The target is deoxyribose-phosphate aldolase 1 from Eubacteriales.

Target sequence: MNITDKNFFDSGTSMGLLTCGLSEDALAGLCREAVRQKKSSVWVFPNMIENARRVLEQSGVSLGTVVSYPLGMDCPEVKIAETEDAADRGATDICVTFNAGAFKSGDIHTMIRELKGCADMAHGKGAKMYLLIETPLITGQQAEDVRILAEGLGADGIVSSQGWTW

Starting nanobody, numbered sequentially along the chain: DVQLQASGGGSVQAGGSLRLSCVASQNISDFLAMGWYRQVPGSQRERVALINGDKISYAGSVEGRFTISRDNAKNSIYLQMNNLKPEDSAVYYCRALRNRFYWGQGTQVTVSS

Modelled complex:
Amino acid sequence: MNITDKNFFDSGTSMGLLTCGLSEDALAGLCREAVRQKKSSVWVFPNMIENARRVLEQSGVSLGTVVSYPLGMDCPEVKIAETEDAADRGATDICVTFNAGAFKSGDIHTMIRELKGCADMAHGKGAKMYLLIETPLITGQQAEDVRILAEGLGADGIVSSQGWTW
Amino acid sequence: DVQLQASGGGSVQAGGSLRLSCVASQNISDFLAMGWYRQVPGSQRERVALINGDKISYAGSVEGRFTISRDNAKNSIYLQMNNLKPEDSAVYYCRALRNRFYWGQGTQVTVSS
Repeated sequence: MNITDKNFFDSGTSMGLLTCGLSEDALAGLCREAVRQKKSSVWVFPNMIENARRVLEQSGVSLGTVVSYPLGMDCPEVKIAETEDAADRGATDICVTFNAGAFKSGDIHTMIRELKGCADMAHGKGAKMYLLIETPLITGQQAEDVRILAEGLGADGIVSSQGWTW
Repeated sequence: DVQLQASGGGSVQAGGSLRLSCVASQNISDFLAMGWYRQVPGSQRERVALINGDKISYAGSVEGRFTISRDNAKNSIYLQMNNLKPEDSAVYYCRALRNRFYWGQGTQVTVSS
């Protein structure tokens, strides 16, 4: 699978601020720049949601975050709790990272729990939930199965990312 | 565990019709998704039709000609295949998602020119 397709977080309409070690002042400055450039969305790690919100609220720029990013290997209850926390802090768009290893292991129970749990949690708080997949790890029938799961369990969309290995 | 048994395949002339049936060993009312796939030797299985919750979708190559349906009372799903073409010849498999993905055994469909 080609890892180089599209980075959802860094497009012409999105600004990805998913950088380790970014200071609060630097984040605020970049959020103000996103407002000035009229970006559709800004993407931050969960610990920066509230800082970004202070700049972005009422600006028309959507506040997005990531859950279990980039590895997607947290247990379902942890992902659901992280989704809840992110929505409570003000994220309106939440990308939950897919557990490709659990999928390849045939652990559909874990996948159903986390996908439905995260989707229900986000929607219960008025946020959208997207399934973030690492496309190099799934092919052919696997990709079809992931789509069936995401659509059937309430994800608002499926997105790809050039996370740690793209 | 769920067993899926597909039937209704056979040989038919181009332009003809066939109806495939898939009977599940358990109540299908709580299945998340059910569908039909087909495979030509040497190729990947391709989705033909899918019921995913309340939504139904079809492969573009069969849209307008094939209809998927379900009958919860009979624990069955069906694929009505009309205006069959030689390129529809394949082994057809039913598939379901409940607590895991399940495959049925295939049923051969052969369409003669």

All structures and binding effects described here are computed predictions, and none has been measured.

The first variant is N99E/R100M/F101Y, in the binder's CDR3. Asn99 grazes the target's Ile108, His109 and Ile112, Arg100 brushes Ile108, and Phe101 rests against Ile108, Asp145, Ile148 and Leu149. The variant is predicted to be strongly affinity-reducing, so the starting design remains the incumbent, the best so far. No reliable bound pose emerges. Adding a hydroxyl to the well-packed ring may be costly, but the swaps cannot be judged separately.

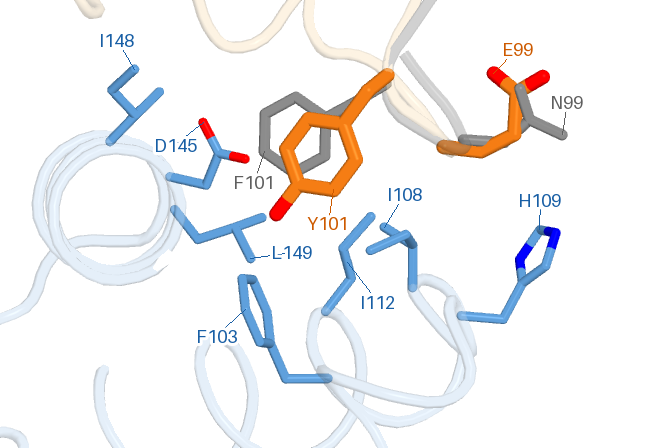
F101Y and N99E near target Ile108, His109, Ile148 and Leu149, with old side chains gray, new ones orange and target residues blue. Here and below, any dashes link polar atoms that lie close in one sampled model; the description keeps to bonds found in a majority of the models.

Next comes L32I/N99D. Leu32, in CDR1, lies against the target's Gly152 and Leu153, while Asn99 makes only glancing contacts. This variant is expected to associate more readily and becomes the incumbent. Ile32 keeps both partners and adds target Ile112, so its earlier branching may suit this hydrophobic patch. Asp99 just brushes Ile108. Elsewhere, binder Asn52 settles against Ile148, Tyr37 loses its hydrogen bond to Glu144, and Phe101 slips off Leu149.

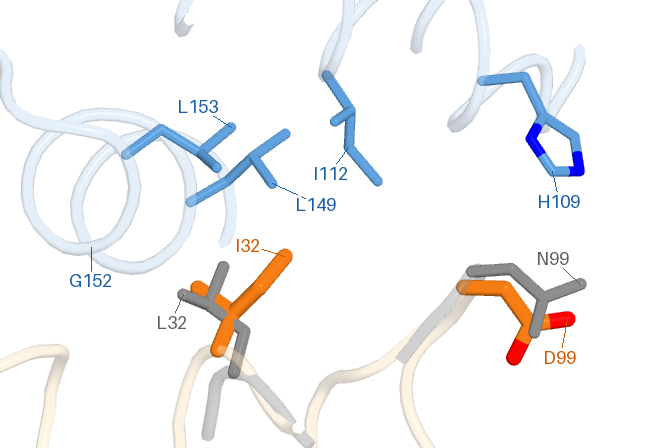
L32I and N99D with target His109, Ile112, Gly152 and Leu153.

I32W/L97Y replaces that isoleucine along with CDR3's Leu97, which contacts target Leu149. Under these swaps, predicted binding is far worse. The complex cannot be modelled confidently, perhaps because aromatic rings overfill spaces suited to smaller aliphatic side chains.

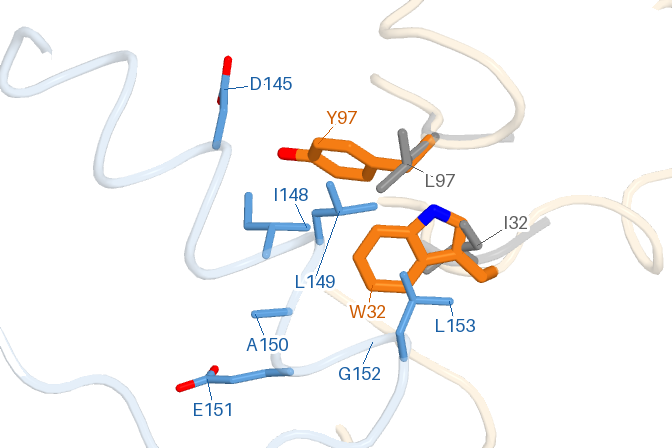
I32W and L97Y, overlaid on the incumbent's pose, near target Leu149, Gly152 and Leu153.

G53L/L97R changes Gly53, which skims the target's Gly152 from CDR2, and again removes the leucine facing Leu149. The prediction classes it as sharply affinity-reducing. There is no dependable pose to inspect, but arginine would put a charge among hydrophobic residues, a plausible penalty.

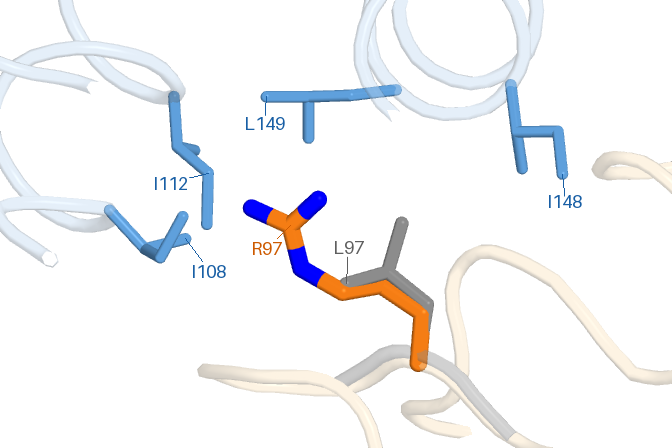
L97R, overlaid on the incumbent's pose, among target Ile108, Ile112, Ile148 and Leu149.

In R95Y/L97W/R100W, the outgoing Arg95 forms a salt bridge with target Asp145, Leu97 meets Leu149, and Arg100 brushes Ile108. The variant is expected to associate much less readily. It finds no convincing pose. Tyrosine cannot replace the charge pairing, and the tryptophans may crowd the loop.

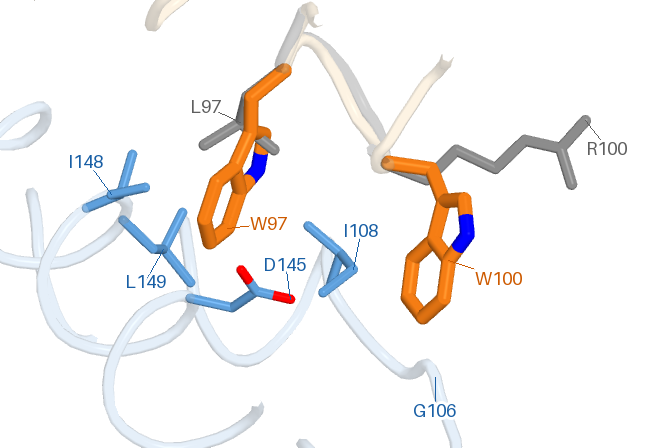
L97W and R100W, overlaid on the incumbent's pose, near target Ile108, Ile148 and Leu149.

I32V/L97V/R100F shortens the side chains on the target's Leu153 patch and on Leu149, and puts a ring where Arg100 grazes Ile108. Modelled binding is worse. Val32 keeps the isoleucine's partners, but Val97 only skims Ile148 and Leu149, and Phe100 only skims Gly106 and Ile108. Binder Tyr37 regains its hydrogen bond, while Phe101 trades Ile148 for Leu149. Valine may be too short to fill position 97.

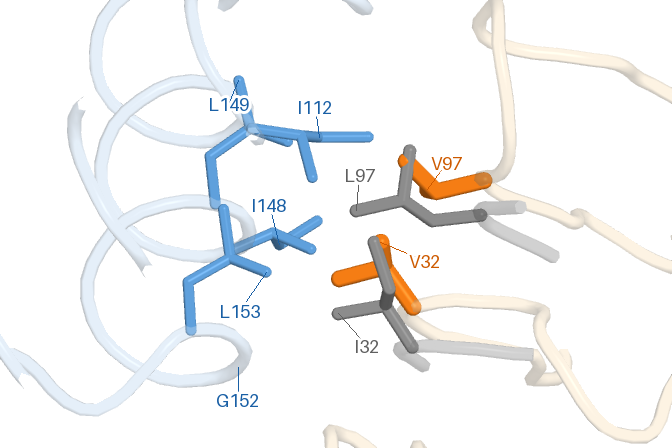
I32V and L97V with target Ile112, Ile148, Leu149 and Leu153.

I32L/N52V restores the original leucine on the target's Leu153 patch and replaces Asn52, which hydrogen-bonds to the backbone of target Ile148 and Gly152. This pair is predicted to be strongly affinity-reducing, and no trustworthy pose results. Since the starting design accommodates Leu32, suspicion falls on valine, whose side chain cannot form those bonds.

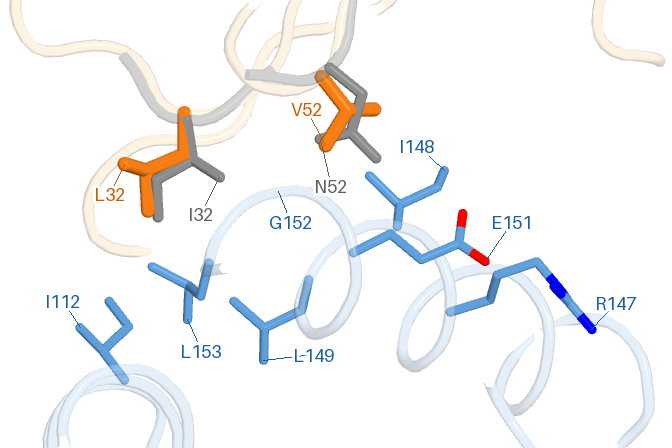
I32L and N52V, overlaid on the incumbent's pose, near target Ile148, Gly152 and Leu153.

I32Y/D99I/F101Y alters Ile32 on the same patch, Asp99 at the edge of target Ile108, and Phe101, now against Asp145 and Ile148. Association is predicted to be far less favorable. The placement is uncertain, though a ring at 32 may again be too bulky.

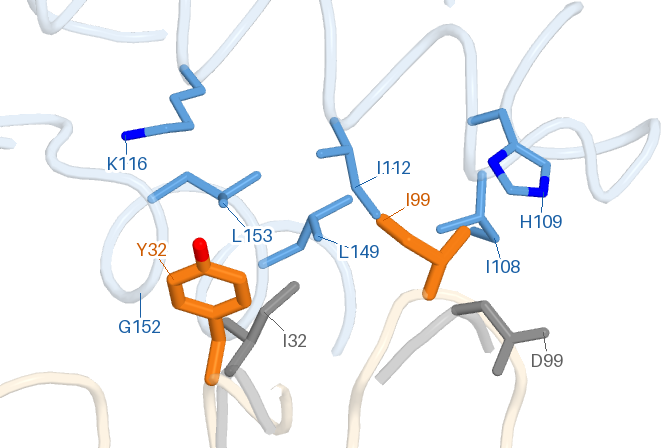
I32Y and D99I, overlaid on the incumbent's pose, near target His109, Ile112 and Leu153.

D99L/F101Y leaves Ile32 alone and changes only those two CDR3 residues, beside target Ile108 and Ile148 respectively. Computed binding is again far worse, with no credible pose. Bulk at 32 therefore need not explain the previous result: a hydrophobic residue at 99, the hydroxyl at 101, or both may suffice.

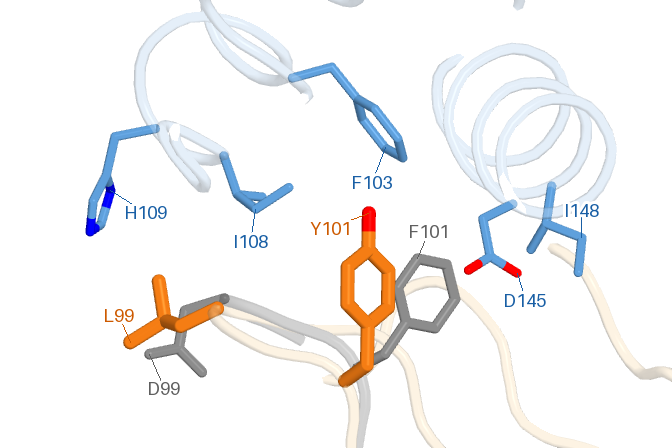
D99L and F101Y, overlaid on the incumbent's pose, near target Ile108, His109, Asp145 and Ile148.

G53N/R98Y/R100N replaces residues that lightly touch the target's Gly152, Ile112 and Ile108, respectively. It is predicted to be affinity-enhancing and takes over as incumbent. Asn53 now sits against Gly152 and Asn100 against Ile108, while Tyr98 still only grazes Ile112. Binder Tyr37 recovers its bond to Glu144 and Phe101 returns to Leu149, although Asn52 packs less closely on Ile148. Compact amides may fit the rim well, and shedding arginines may help, but no swap can be credited alone.

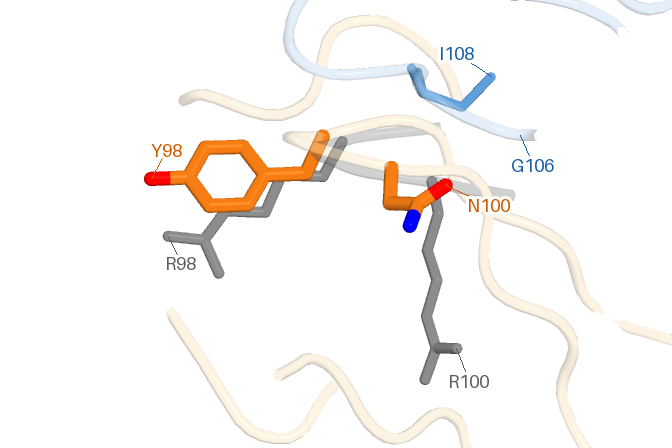
R100N and R98Y, with target Gly106 and Ile108.

I32L/R95V changes the residue on the target's Leu153 patch and the arginine paired with Asp145. This variant is expected to associate far less readily. No pose is well supported, and losing the salt bridge seems the likelier cause, since valine leaves the aspartate without its countercharge.

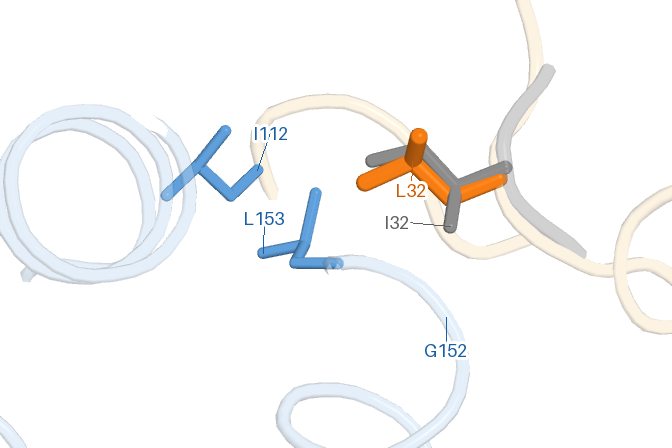
I32L, overlaid on the incumbent's pose, beside target Ile112, Gly152 and Leu153.

S57T/D99N involves CDR2's Ser57, which has no lasting target contact, and Asp99, which now leans on target His109. Under these swaps, predicted binding is essentially unaffected, and the incumbent stays. Thr57 also makes no stable contact, and Asn99 grazes Ile108, His109 and Ile112. A negative charge at 99 appears dispensable.

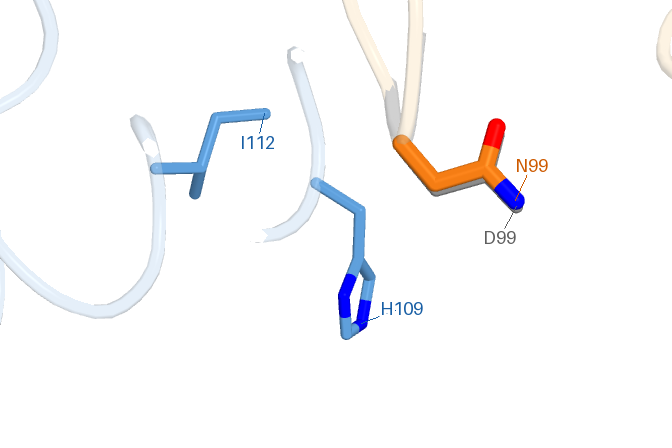
D99N beside target His109 and Ile112.

R95N/L97Y/N100I replaces the binder's partners for target Asp145, Leu149 and Ile108, in that order. The computed effect is a large loss of affinity. The pose is unresolved, but a missing salt bridge and a ring at 97 are both familiar suspects.

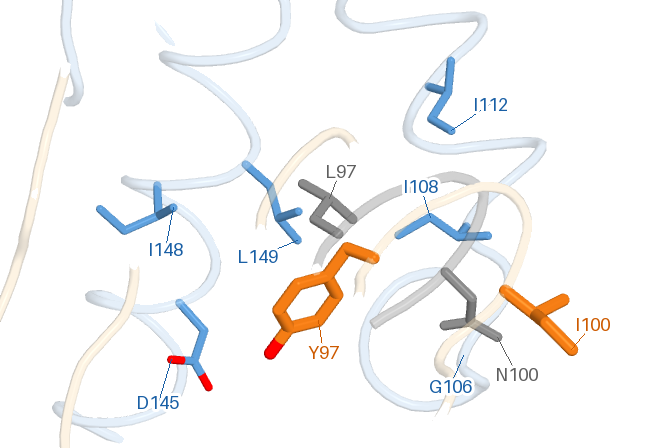
L97Y and N100I near target Ile108, Ile148 and Leu149.

L97I/Y98V/D99Y changes consecutive residues that contact target Leu149, graze Ile112 and lean on His109. The variant is predicted to associate much less readily. Ile97 shifts to Ile148, Val98 skims Ile108 and Ile112, and Tyr99 stays on His109. Binder Asn100 leaves Ile108, Phe101 abandons Ile148 and Leu149 for target Phe103, and binder Arg47 nears the like-charged target Arg147. Even an isomer of leucine may unsettle the loop, though its neighbors could be responsible.

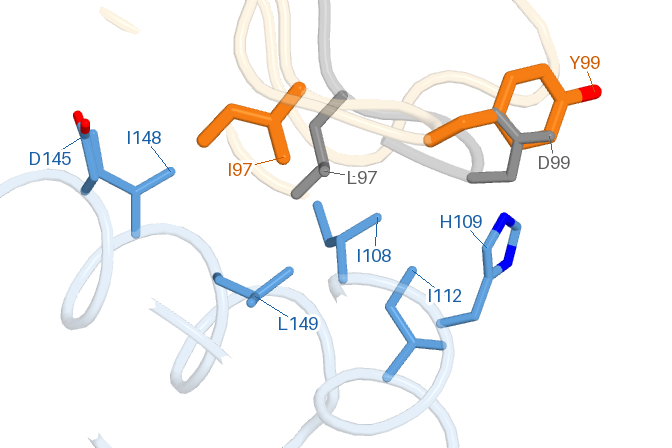
L97I and D99Y with target His109, Ile148 and Leu149.

N100L/F101Y replaces Asn100, on target Ile108, and Phe101, which spans Ile108, Asp145, Ile148 and Leu149. Modelled binding is worse. Leu100 keeps its predecessor's contact. Tyr101 retains Ile108 and Asp145 and hydrogen-bonds to the latter's backbone, but loses Ile148 and Leu149, while binder Tyr37 loses its bond to Glu144. The new hydrogen bond apparently does not repay those losses.

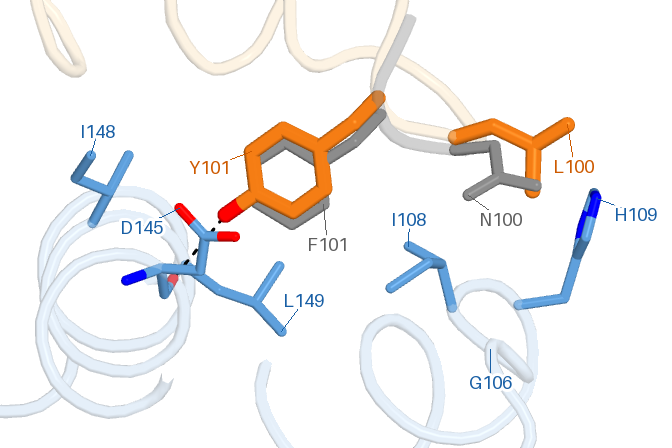
F101Y and N100L with target Ile108, Asp145, Ile148 and Leu149.

D99Y/F101D swaps the aspartate on target His109 and that same broadly packed phenylalanine. It is classed as strongly affinity-reducing in the prediction, without a reliable pose. Asp101 would remove the hydrophobic ring and could repel target Asp145.

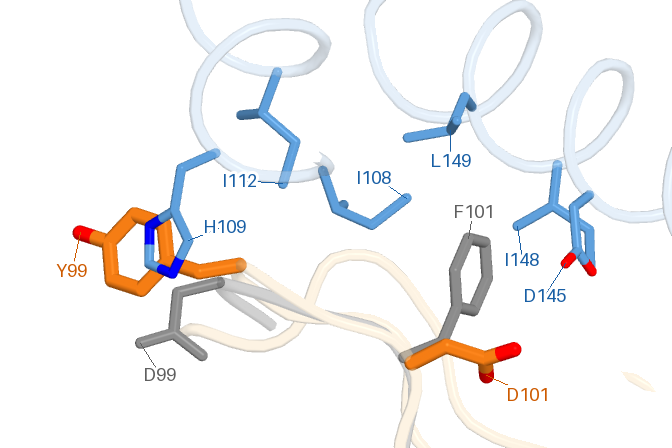
F101D and D99Y, overlaid on the incumbent's pose, near target His109, Asp145, Ile148 and Leu149.

N52Q/R95L lengthens the amide bonded to the backbone of target Ile148 and replaces the arginine paired with Asp145. Association is expected to be much poorer, and no clear pose emerges. Glutamine may overshoot the backbone, but the lost salt bridge could be explanation enough.

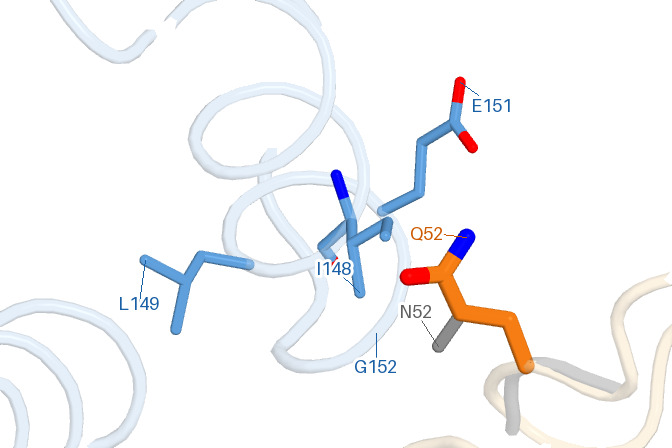
N52Q, overlaid on the incumbent's pose, near target Ile148 and Gly152.

A33L/N53V changes CDR1's Ala33, which brushes target Ile148, and Asn53, which rests on Gly152. Under this pair, predicted binding is far worse. No dependable pose shows why, though either branched side chain might crowd the target's helical surface.

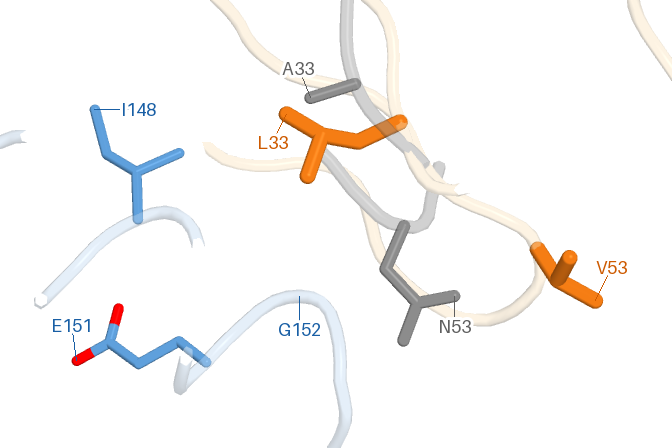
A33L and N53V near target Ile148, Glu151 and Gly152.

The best design overall carries L32I/G53N/R98Y/N99D/R100N. It is predicted to bind far better than the start, with moderate confidence in the modelled interface.

Final sequence: DVQLQASGGGSVQAGGSLRLSCVASQNISDFIAMGWYRQVPGSQRERVALINNDKISYAGSVEGRFTISRDNAKNSIYLQMNNLKPEDSAVYYCRALYDNFYWGQGTQVTVSS

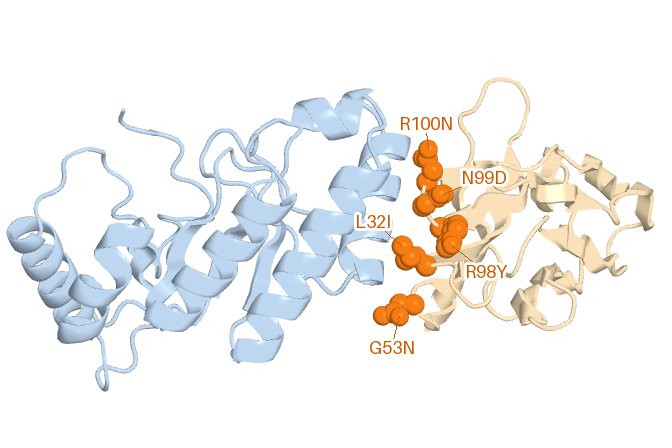
The final complex, with the target pale blue, the binder pale orange and side chains that differ from the start as orange spheres.

The predictions favor a binder that covers this target's helical hydrophobic patch with closely fitted side chains: Ile32 on Ile112, Gly152 and Leu153, Leu50 on Ile148, Leu97 on Leu149, and Phe101 across Ile108, Ile148 and Leu149. They also favor keeping the polar anchors, with binder Arg95 paired to Asp145, Arg47 and Tyr37 engaging Glu144, and Asn52 bonded to the Ile148 backbone. At the rim, small polar residues do well: asparagine at binder positions 53 and 100, and aspartate or asparagine at 99.

The changes to avoid appear to be rings at binder position 32, larger side chains at 99, and replacements of Asn52, Arg95, Leu97 or Phe101, even conservative ones. Because every variant combines swaps, these preferences are inferred from recurring patterns rather than isolated effects.